# Mutating a minibinder against a bacterial DUF86 domain-containing protein

The target is a DUF86 domain-containing protein from bacteria.

Target sequence: MRRENRCGRHGPGAAGRGATRLPGIDRQGETAVSASLQALATDALRKATATLDLLRHSVSRYRPYDAKREYTPDELEPYDAMCDRFIRAVEMSVRLMRTIERLAFGDASVTFRDLLHRMEKLELVSSTGLWIDMRDVRNRVVHDYLPEQVAALYADIAGPYASELFSFGEKAASWLRGLEES

Starting binder sequence: MSEEEFLEDLRRALQIILRAQPGKNKEIESIAESLRSRVASLLFGDDDDDLEDIRAEVEDLQALLAASQ

The predicted pose of the binder on its target:
């Protein structure tokens, strides 16, 4: 008994356009651009996956940050690395979202919120608001000075934000594999 | 080169690309139009866009333009 996965039903627009065309019948330039769009998405997935793997390592070693403790520079390095890896993972995930958008919808949104709404429609992200909060972390990291604020930020990164990123990475990879097989 | 100089140069380059593209390739045209809007937003008072994300999109656009020729 086969179970239907609802993911991907919302994005077959790219598959619909590609499914009716045969190689060699398309204009040479259009065929080359379509192949390039898929190649760009594959490369974006590779880069995002690499950053997610690094973040996963940092999260797996995470210990709750104690706002009342004074840390040595060596003790702070894992926290600095986790934050940097998180920011990079968000950046690479957004780049991957843009390549998926081109494949699924055939155009490019202007605002980040519109991009995220499309990712919600593809069921690749849990919510637009969550990803807006996650991207704002890069601004908070620069300006957060209080130890309690830093502790709360690390807990979000290692908890719900990392969980969302890992879920996105798996769903995006699955979505792209489904597109290639069609 | 300053970020503002880069964005001004990019805005001019995108205008040239869009002038040359009407009706030739919808994906390239759409990406270029989106980038032009995003560049203008950064130059004139925005907000939540990201210069490094724009740089990555420009690299993608350049790859697509090369493939279309």
């Amino acid at each position: 008994m086969r179970r239907e996965n609802r993911c991907g039903r919302h994005g077959p627009g790219a598959a619909g356009r590609g499914a009716t065309r045969l190689p060699g019948i398309d204009r040479q330039g259009e065929t080359a651009v379509s192949a390039s769009l898929q190649a760009l998405a594959t490369d974006a997935l590779r880069k995002a996956t690499a950053t997610l793997d690094l973040l996963r390592h940092s999260v797996s070693r995470y210990r709750p940050y104690d706002a009342k403790r004074e840390y040595t520079p060596d003790e702070l390095e894992p926290y600095d690395a986790m934050c940097d890896r998180f920011i990079r993972a968000v950046e690479m995930s957004v780049r991957l979202m843009r390549t998926i958008e081109r494949l699924a919808f055939g155009d490019a949104s202007v605002t980040f919120r519109d991009l995220l709404h499309r990712m919600e429609k593809l069921e690749l992200v849990s919510s637009t608001g969550l990803w807006i909060d996650m991207r704002d972390v890069r601004n908070r990291v620069v300006h957060d000075y209080l130890p309690e604020q830093v502790a709360a930020l690390y807990a979000d990164i290692a908890g719900p934000y990392a969980s969302e990123l890992f879920s996105f990475g798996e769903k995006a990879a699955s979505w792209l594999r489904g597109l290639e097989e069609s | 080169m300053s970020e503002e100089e880069f964005l001004e140069d990019l805005r001019r380059a995108l205008q040239i690309i869009l002038r040359a593209q009407p009706g030739k390739n919808k994906e390239i045209e759409s990406i270029a139009e989106s980038l032009r809007s995003r560049v203008a937003s950064l130059l004139f008072g925005d907000d939540d866009d990201d210069l490094e994300d724009i740089r990555a999109e420009v690299e993608d656009l350049q790859a697509l333009l090369a493939a279309s020729q």

All the structures and binding outcomes described here come from computational prediction, not from measurement.

Mutant 1. Changing Glu57 to Asp in the binder's third helix gives a much poorer predicted binder than the starting design. Glu57 forms a salt bridge with the target's Arg102. Aspartate keeps the negative charge but is one methylene shorter, so it may be less well placed among the target's arginines. That is only an inference, because the mutant has no reliably predicted binding position from which to read new contacts. The starting design remains the running best.

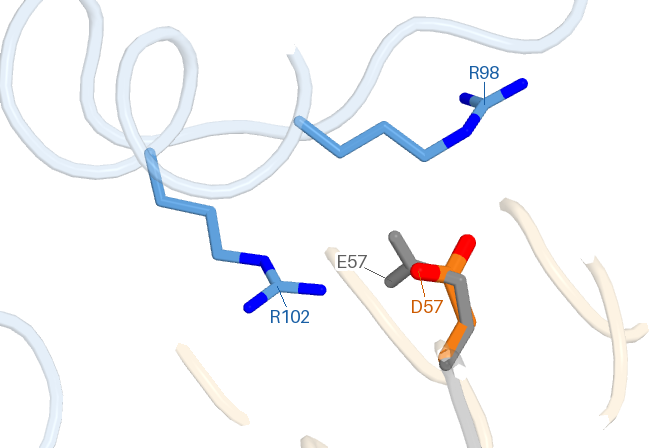
Glu57 to Asp, laid onto the earlier pose near the target's Arg98 and Arg102, with the old side chain in gray, the new one in orange and target residues in blue. Dashes in these pictures mark polar contacts in a single prediction; only those that persist from model to model count as bonds in the text.

Mutant 2. Ser37 to Gly in the second helix, together with Asp60 to Asn in the third, scores far below the running best. The binder's Ser37 rests against the target's Val110, while Asp60 lies against the target's Leu40 and Arg102 and forms a salt bridge with that arginine. Glycine removes a side chain and tends to loosen a helix, and asparagine keeps roughly the shape of aspartate without its charge. Either could be costly, but the mutant cannot be placed on the target with confidence and the two effects cannot be separated. Neither mutation is kept.

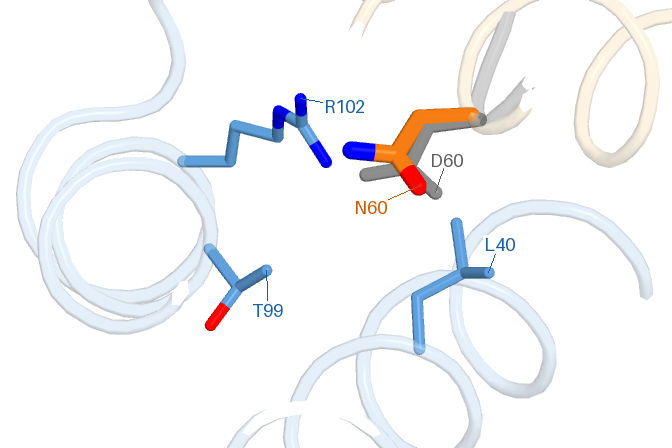
Asp60 to Asn, laid onto the earlier pose, with the target's Leu40, Thr99 and Arg102.

Mutant 3. Leu64 to Pro, in the third helix, is predicted to be severely damaging. Leu64 nestles against Ser36, Leu37 and Leu40 on a target helix, a largely hydrophobic patch that suits its side chain. Proline cannot reach as far, and it lacks the backbone NH that a helix needs for hydrogen bonding. No dependable arrangement of the complex emerges, plausibly because both the contact and the helix carrying it are disturbed. Leu64 stays.

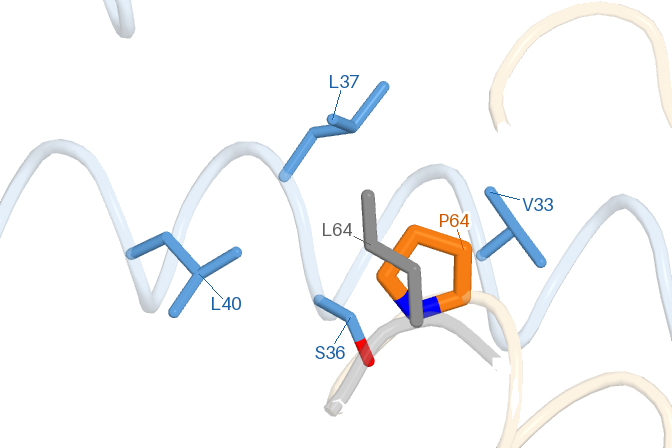
Leu64 to Pro, laid onto the earlier pose, with the target's Val33, Ser36, Leu37 and Leu40.

Mutant 4. With Ser34 to Thr in the second helix, the design is a poorer predicted binder. Ser34 sits against Ala108 in a target loop and hydrogen bonds to the backbone of the neighbouring Ser109. Threonine bonds to the backbone of Ala108 instead and touches Ala108, Ser109 and Val110, while the binder shifts on the target. Touching more residues is therefore no guarantee of a better fit. The branched side chain may be too bulky this close to the loop, and the mutation is dropped.

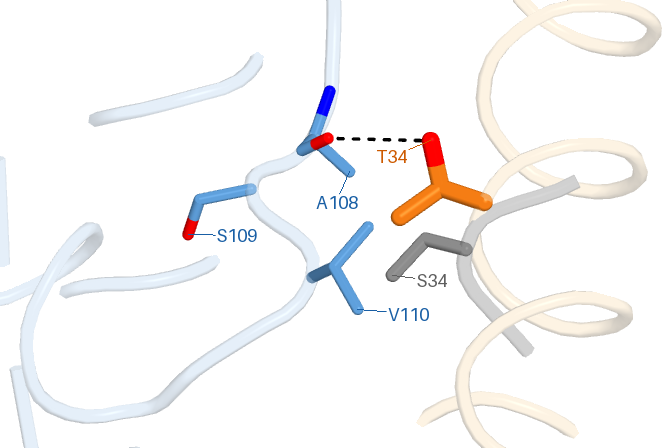
Ser34 to Thr beside the target's Ala108, Ser109 and Val110.

Mutant 5. Ala56 to Phe, in the third helix, scores above the running best. Alanine contacts only the target's Arg95, whereas phenylalanine reaches Met92 as well. An aromatic ring is a good partner for both the nonpolar methionine and the long side chain of arginine. The binder also repositions, and its Glu59 and Asp60 each gain a salt bridge with the target's Arg95. The benefit probably comes from the ring and these new charge pairs together. This mutant becomes the running best, and Phe56 is carried forward.

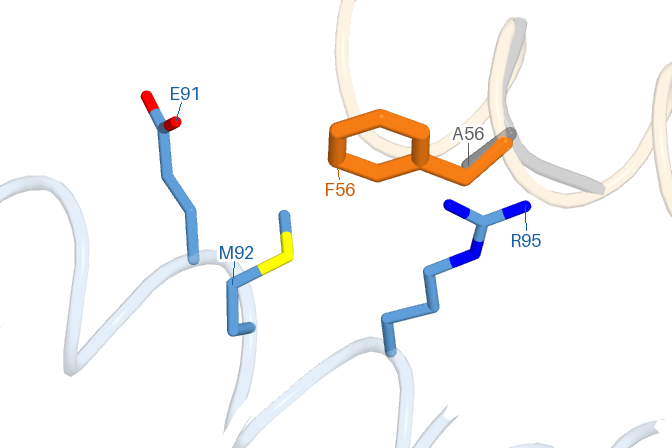
Ala56 to Phe, with the old binder laid onto the new pose, near the target's Glu91, Met92 and Arg95.

Mutant 6. Ala66 to Arg, near the end of the third helix, is predicted to be tolerated, with no clear gain or loss. Neither side chain makes a consistent contact with the target, although the binder's placement changes. The position presumably has room for a long, charged residue but offers it no stable partner. The running best keeps Ala66.

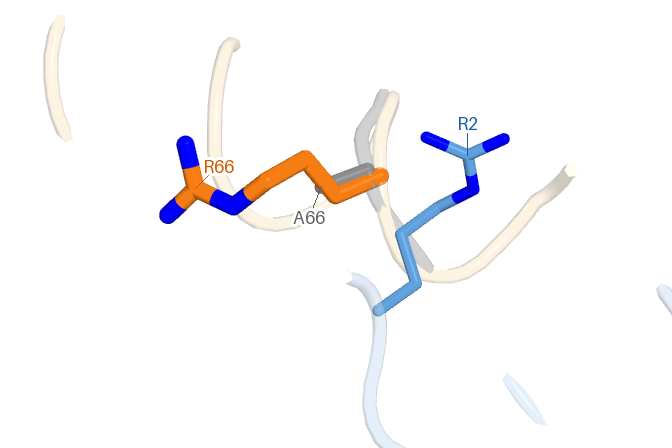
Ala66 to Arg, with the old binder laid onto the new pose, and the target's Arg2.

Mutant 7. Asp50 to Glu, in the loop before the third helix, makes a far poorer predicted binder. Asp50 forms a salt bridge with the target's Arg138. Glutamate loses that bridge and simply lies against the target's Arg135, and the binder sits differently. The charge is the same, so the extra methylene seems to carry the carboxylate away from its useful position. Asp50 is retained.

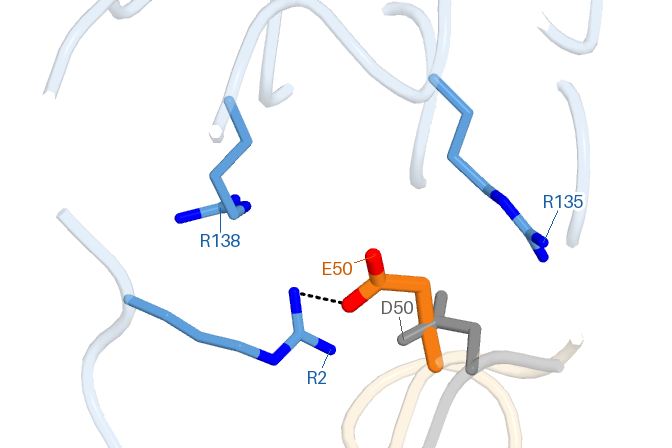
Asp50 to Glu, with the target's Arg2, Arg135 and Arg138.

Mutant 8. The pair Ser34 to Ala and Ala63 to Val is predicted to be advantageous. In the second helix, Ala34 stays against the target's Ala108 but gives up the hydrogen bond to the Ser109 backbone. In the third, Ala63 only grazes the target's Leu40, and valine makes fuller hydrophobic contact with it. The binder shifts, and its Ala67 settles against the target's Ala32. A small helix-friendly residue by the loop and a slightly larger one by the leucine both make chemical sense, but neither is tested alone, so the credit belongs to the pair. Both join Phe56 in the new running best.

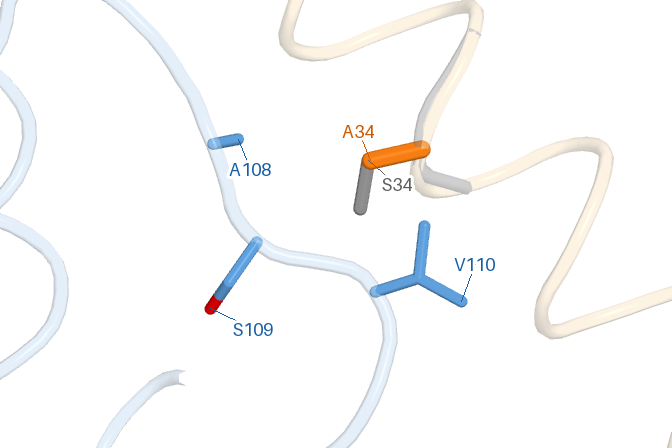
Ser34 to Ala, with the old binder laid onto the new pose, beside the target's Ala108, Ser109 and Val110.

Mutant 9. Combining Lys24 to Trp with Val63 to Asn gives a design that scores well below the running best. Lys24, in a binder loop, only brushes the target's Asp26 and Glu30, and tryptophan finds no lasting contact there. Asn63 keeps little of valine's contact with the target's Leu40. A polar amide is a poor match for leucine, which may explain the drop, though losing a positive charge near two acidic residues could also contribute. Both mutations are discarded.

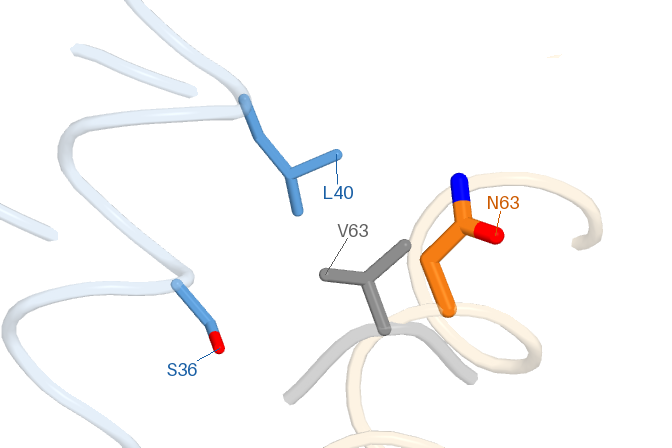
Val63 to Asn, with the target's Ser36 and Leu40.

Mutant 10. Asn25 to His, in the same binder loop, scores about level with the running best. Both side chains lean on the target's Val33, so the imidazole ring seems to do much the same job as the amide. With no clear advantage to histidine, Asn25 stays.

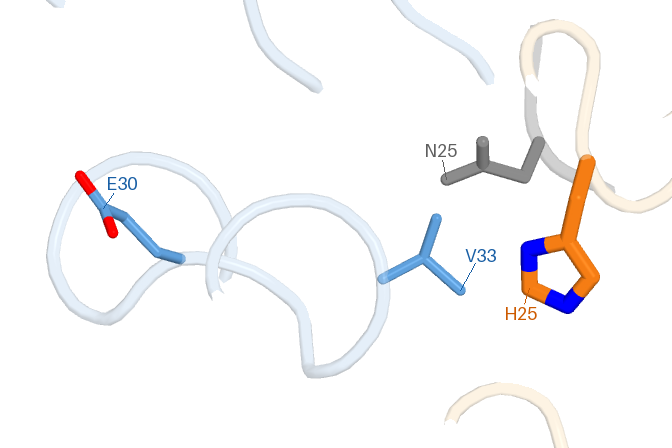
Asn25 to His, with the target's Glu30 and Val33.

Mutant 11. Arg38 to Gln, in the second helix, is predicted to be highly damaging. Arg38 lies against the target's Val110 and close to the like charge of the target's Arg98. Glutamine removes that apparent repulsion and hydrogen bonds to the Val110 backbone, but it no longer fits against the valine as arginine does. That packing may matter more than the nearby charge, although the contacts do not fully explain so large a loss. Arg38 is kept.

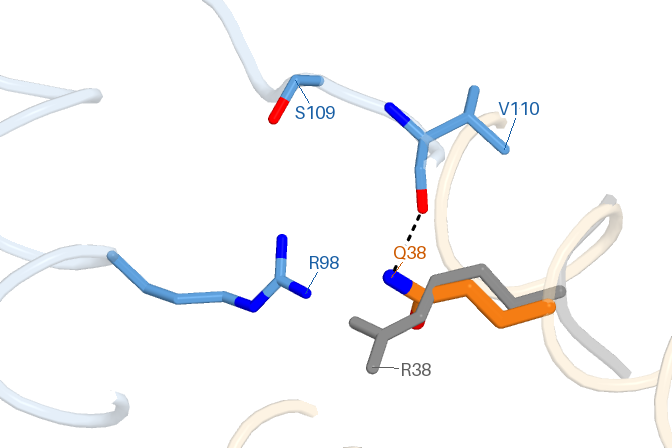
Arg38 to Gln, with the target's Arg98, Ser109 and Val110.

Mutant 12. Arg38 to Lys plus Glu57 to Asp yields a much poorer predicted binder, even though both charges are conserved. Lys38 still touches the target's Val110 and sits near its Arg98. Asp57 keeps the salt bridge to the target's Arg102 but loses the contact that Glu57 makes with Arg98 in the running best. Elsewhere, the binder's Asp53 stops packing against Arg98, and its Asp48 loses a backbone hydrogen bond to the target's Arg135, while Asp50 gains a salt bridge with Arg135. Since Asp57 alone fares badly in mutant 1, it may account for much of this, leaving the effect of lysine uncertain. The running best is unchanged.

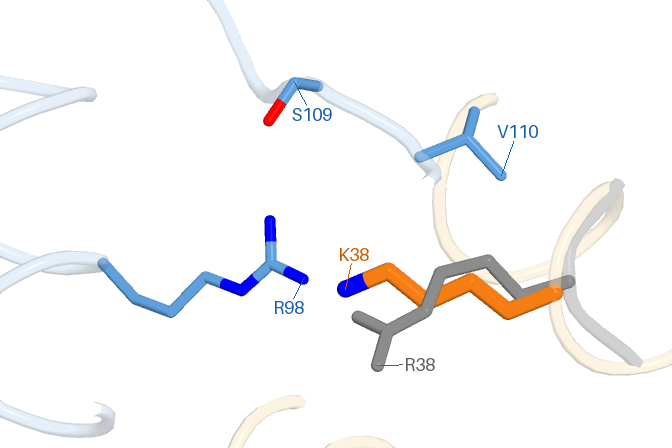
Arg38 to Lys, with the old binder laid onto the new pose, near the target's Arg98, Ser109 and Val110.

Mutant 13. Ala34 to Ile, made together with Val63 to Tyr, scores far below the running best. Each larger side chain touches more of the target: Ile34 adds Val110 to Ala108, and Tyr63 adds Ser36 to Leu40. However, the binder moves, its Ser30 loses a hydrogen bond to the backbone of the target's Ala108, and its Ala67 leaves the target's Ala32. The added bulk probably pushes neighbouring contacts apart. This would agree with the result for Thr34, though either mutation could be responsible. Neither is adopted.

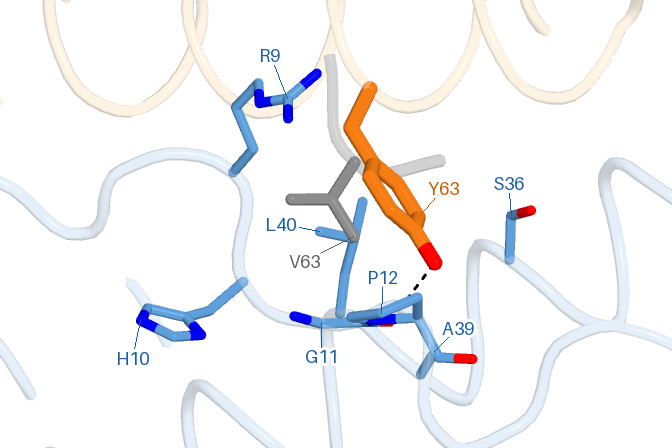
Val63 to Tyr, with the target's Ser36, Ala39 and Leu40 and its stretch from Arg9 to Pro12.

Mutant 14. Ile31 to Val, in the second helix, is predicted to be roughly neutral. Isoleucine rests against the target's Arg102, while the shorter valine only skims Arg102 and Ala108 as the binder shifts. The contact made by isoleucine's extra carbon appears to contribute little. The running best retains Ile31.

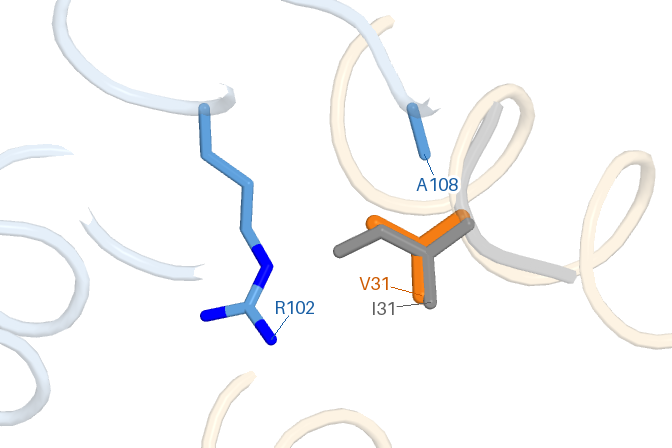
Ile31 to Val, with the target's Arg102 and Ala108.

Mutant 15. Introducing Arg38 to Trp and Asp60 to Tyr together is predicted to be very damaging. Arg38 contacts the target's Val110, and Asp60 lies against the target's Leu40 and Arg102 while forming salt bridges with both Arg95 and Arg102. Tyrosine cannot make those salt bridges, and two large rings may crowd the interface. The prediction gives no trustworthy placement for this mutant, so these explanations remain tentative. Both mutations are left out.

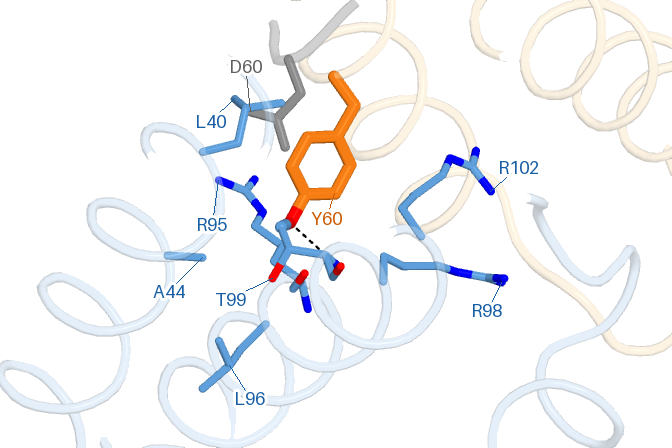
Asp60 to Tyr, with the target's Leu40, Ala44, Arg95, Leu96, Arg98, Thr99 and Arg102.

The best design overall is mutant 8, which differs from the start by Ser34 to Ala, Ala56 to Phe and Ala63 to Val. It is a far better predicted binder than the starting design, and its interface is modelled with confidence.

Final binder sequence: MSEEEFLEDLRRALQIILRAQPGKNKEIESIAEALRSRVASLLFGDDDDDLEDIRFEVEDLQVLLAASQ

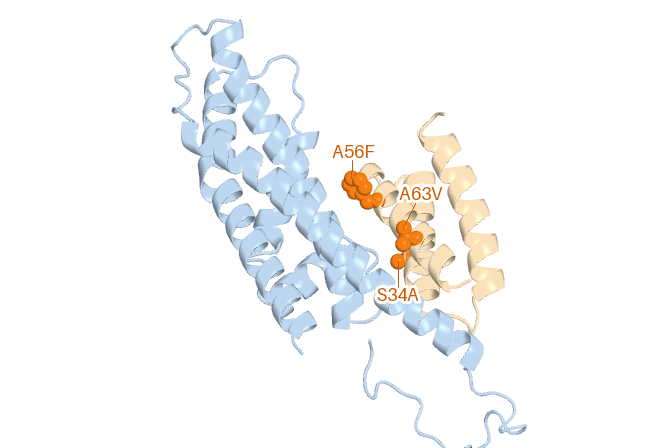
The whole final complex, with the target in pale blue, the binder in pale orange and the side chains that differ from the start as orange spheres.

The predictions favor a binder that meets this target's arginines with acidic side chains of suitable length. The binder's Asp53, Glu57, Glu59 and Asp60 pair with the target's Arg95, Arg98 and Arg102, and Asp50 pairs with Arg138. Charge alone is not enough, since the predictions prefer glutamate at binder position 57 and aspartate at position 50. They also favor hydrophobic contacts from the third helix: an aromatic Phe56 against the target's Met92 and Arg95, a modestly sized Val63 against its Leu40, and Leu64 against its Ser36, Leu37 and Leu40.

Along the target loop from Asp107 to Val110, the favored arrangement has a small residue at binder position 34, with Ser30 hydrogen bonding to the loop backbone and Ser37 and Arg38 against Val110. Binder positions 25, 31 and 66 tolerate the one substitution tried at each. The predictions argue against proline at position 64, branched side chains at 34 and glutamine at 38. On the weaker evidence of paired mutations, they also discourage a polar or bulky residue at 63 and removing the charge at 60.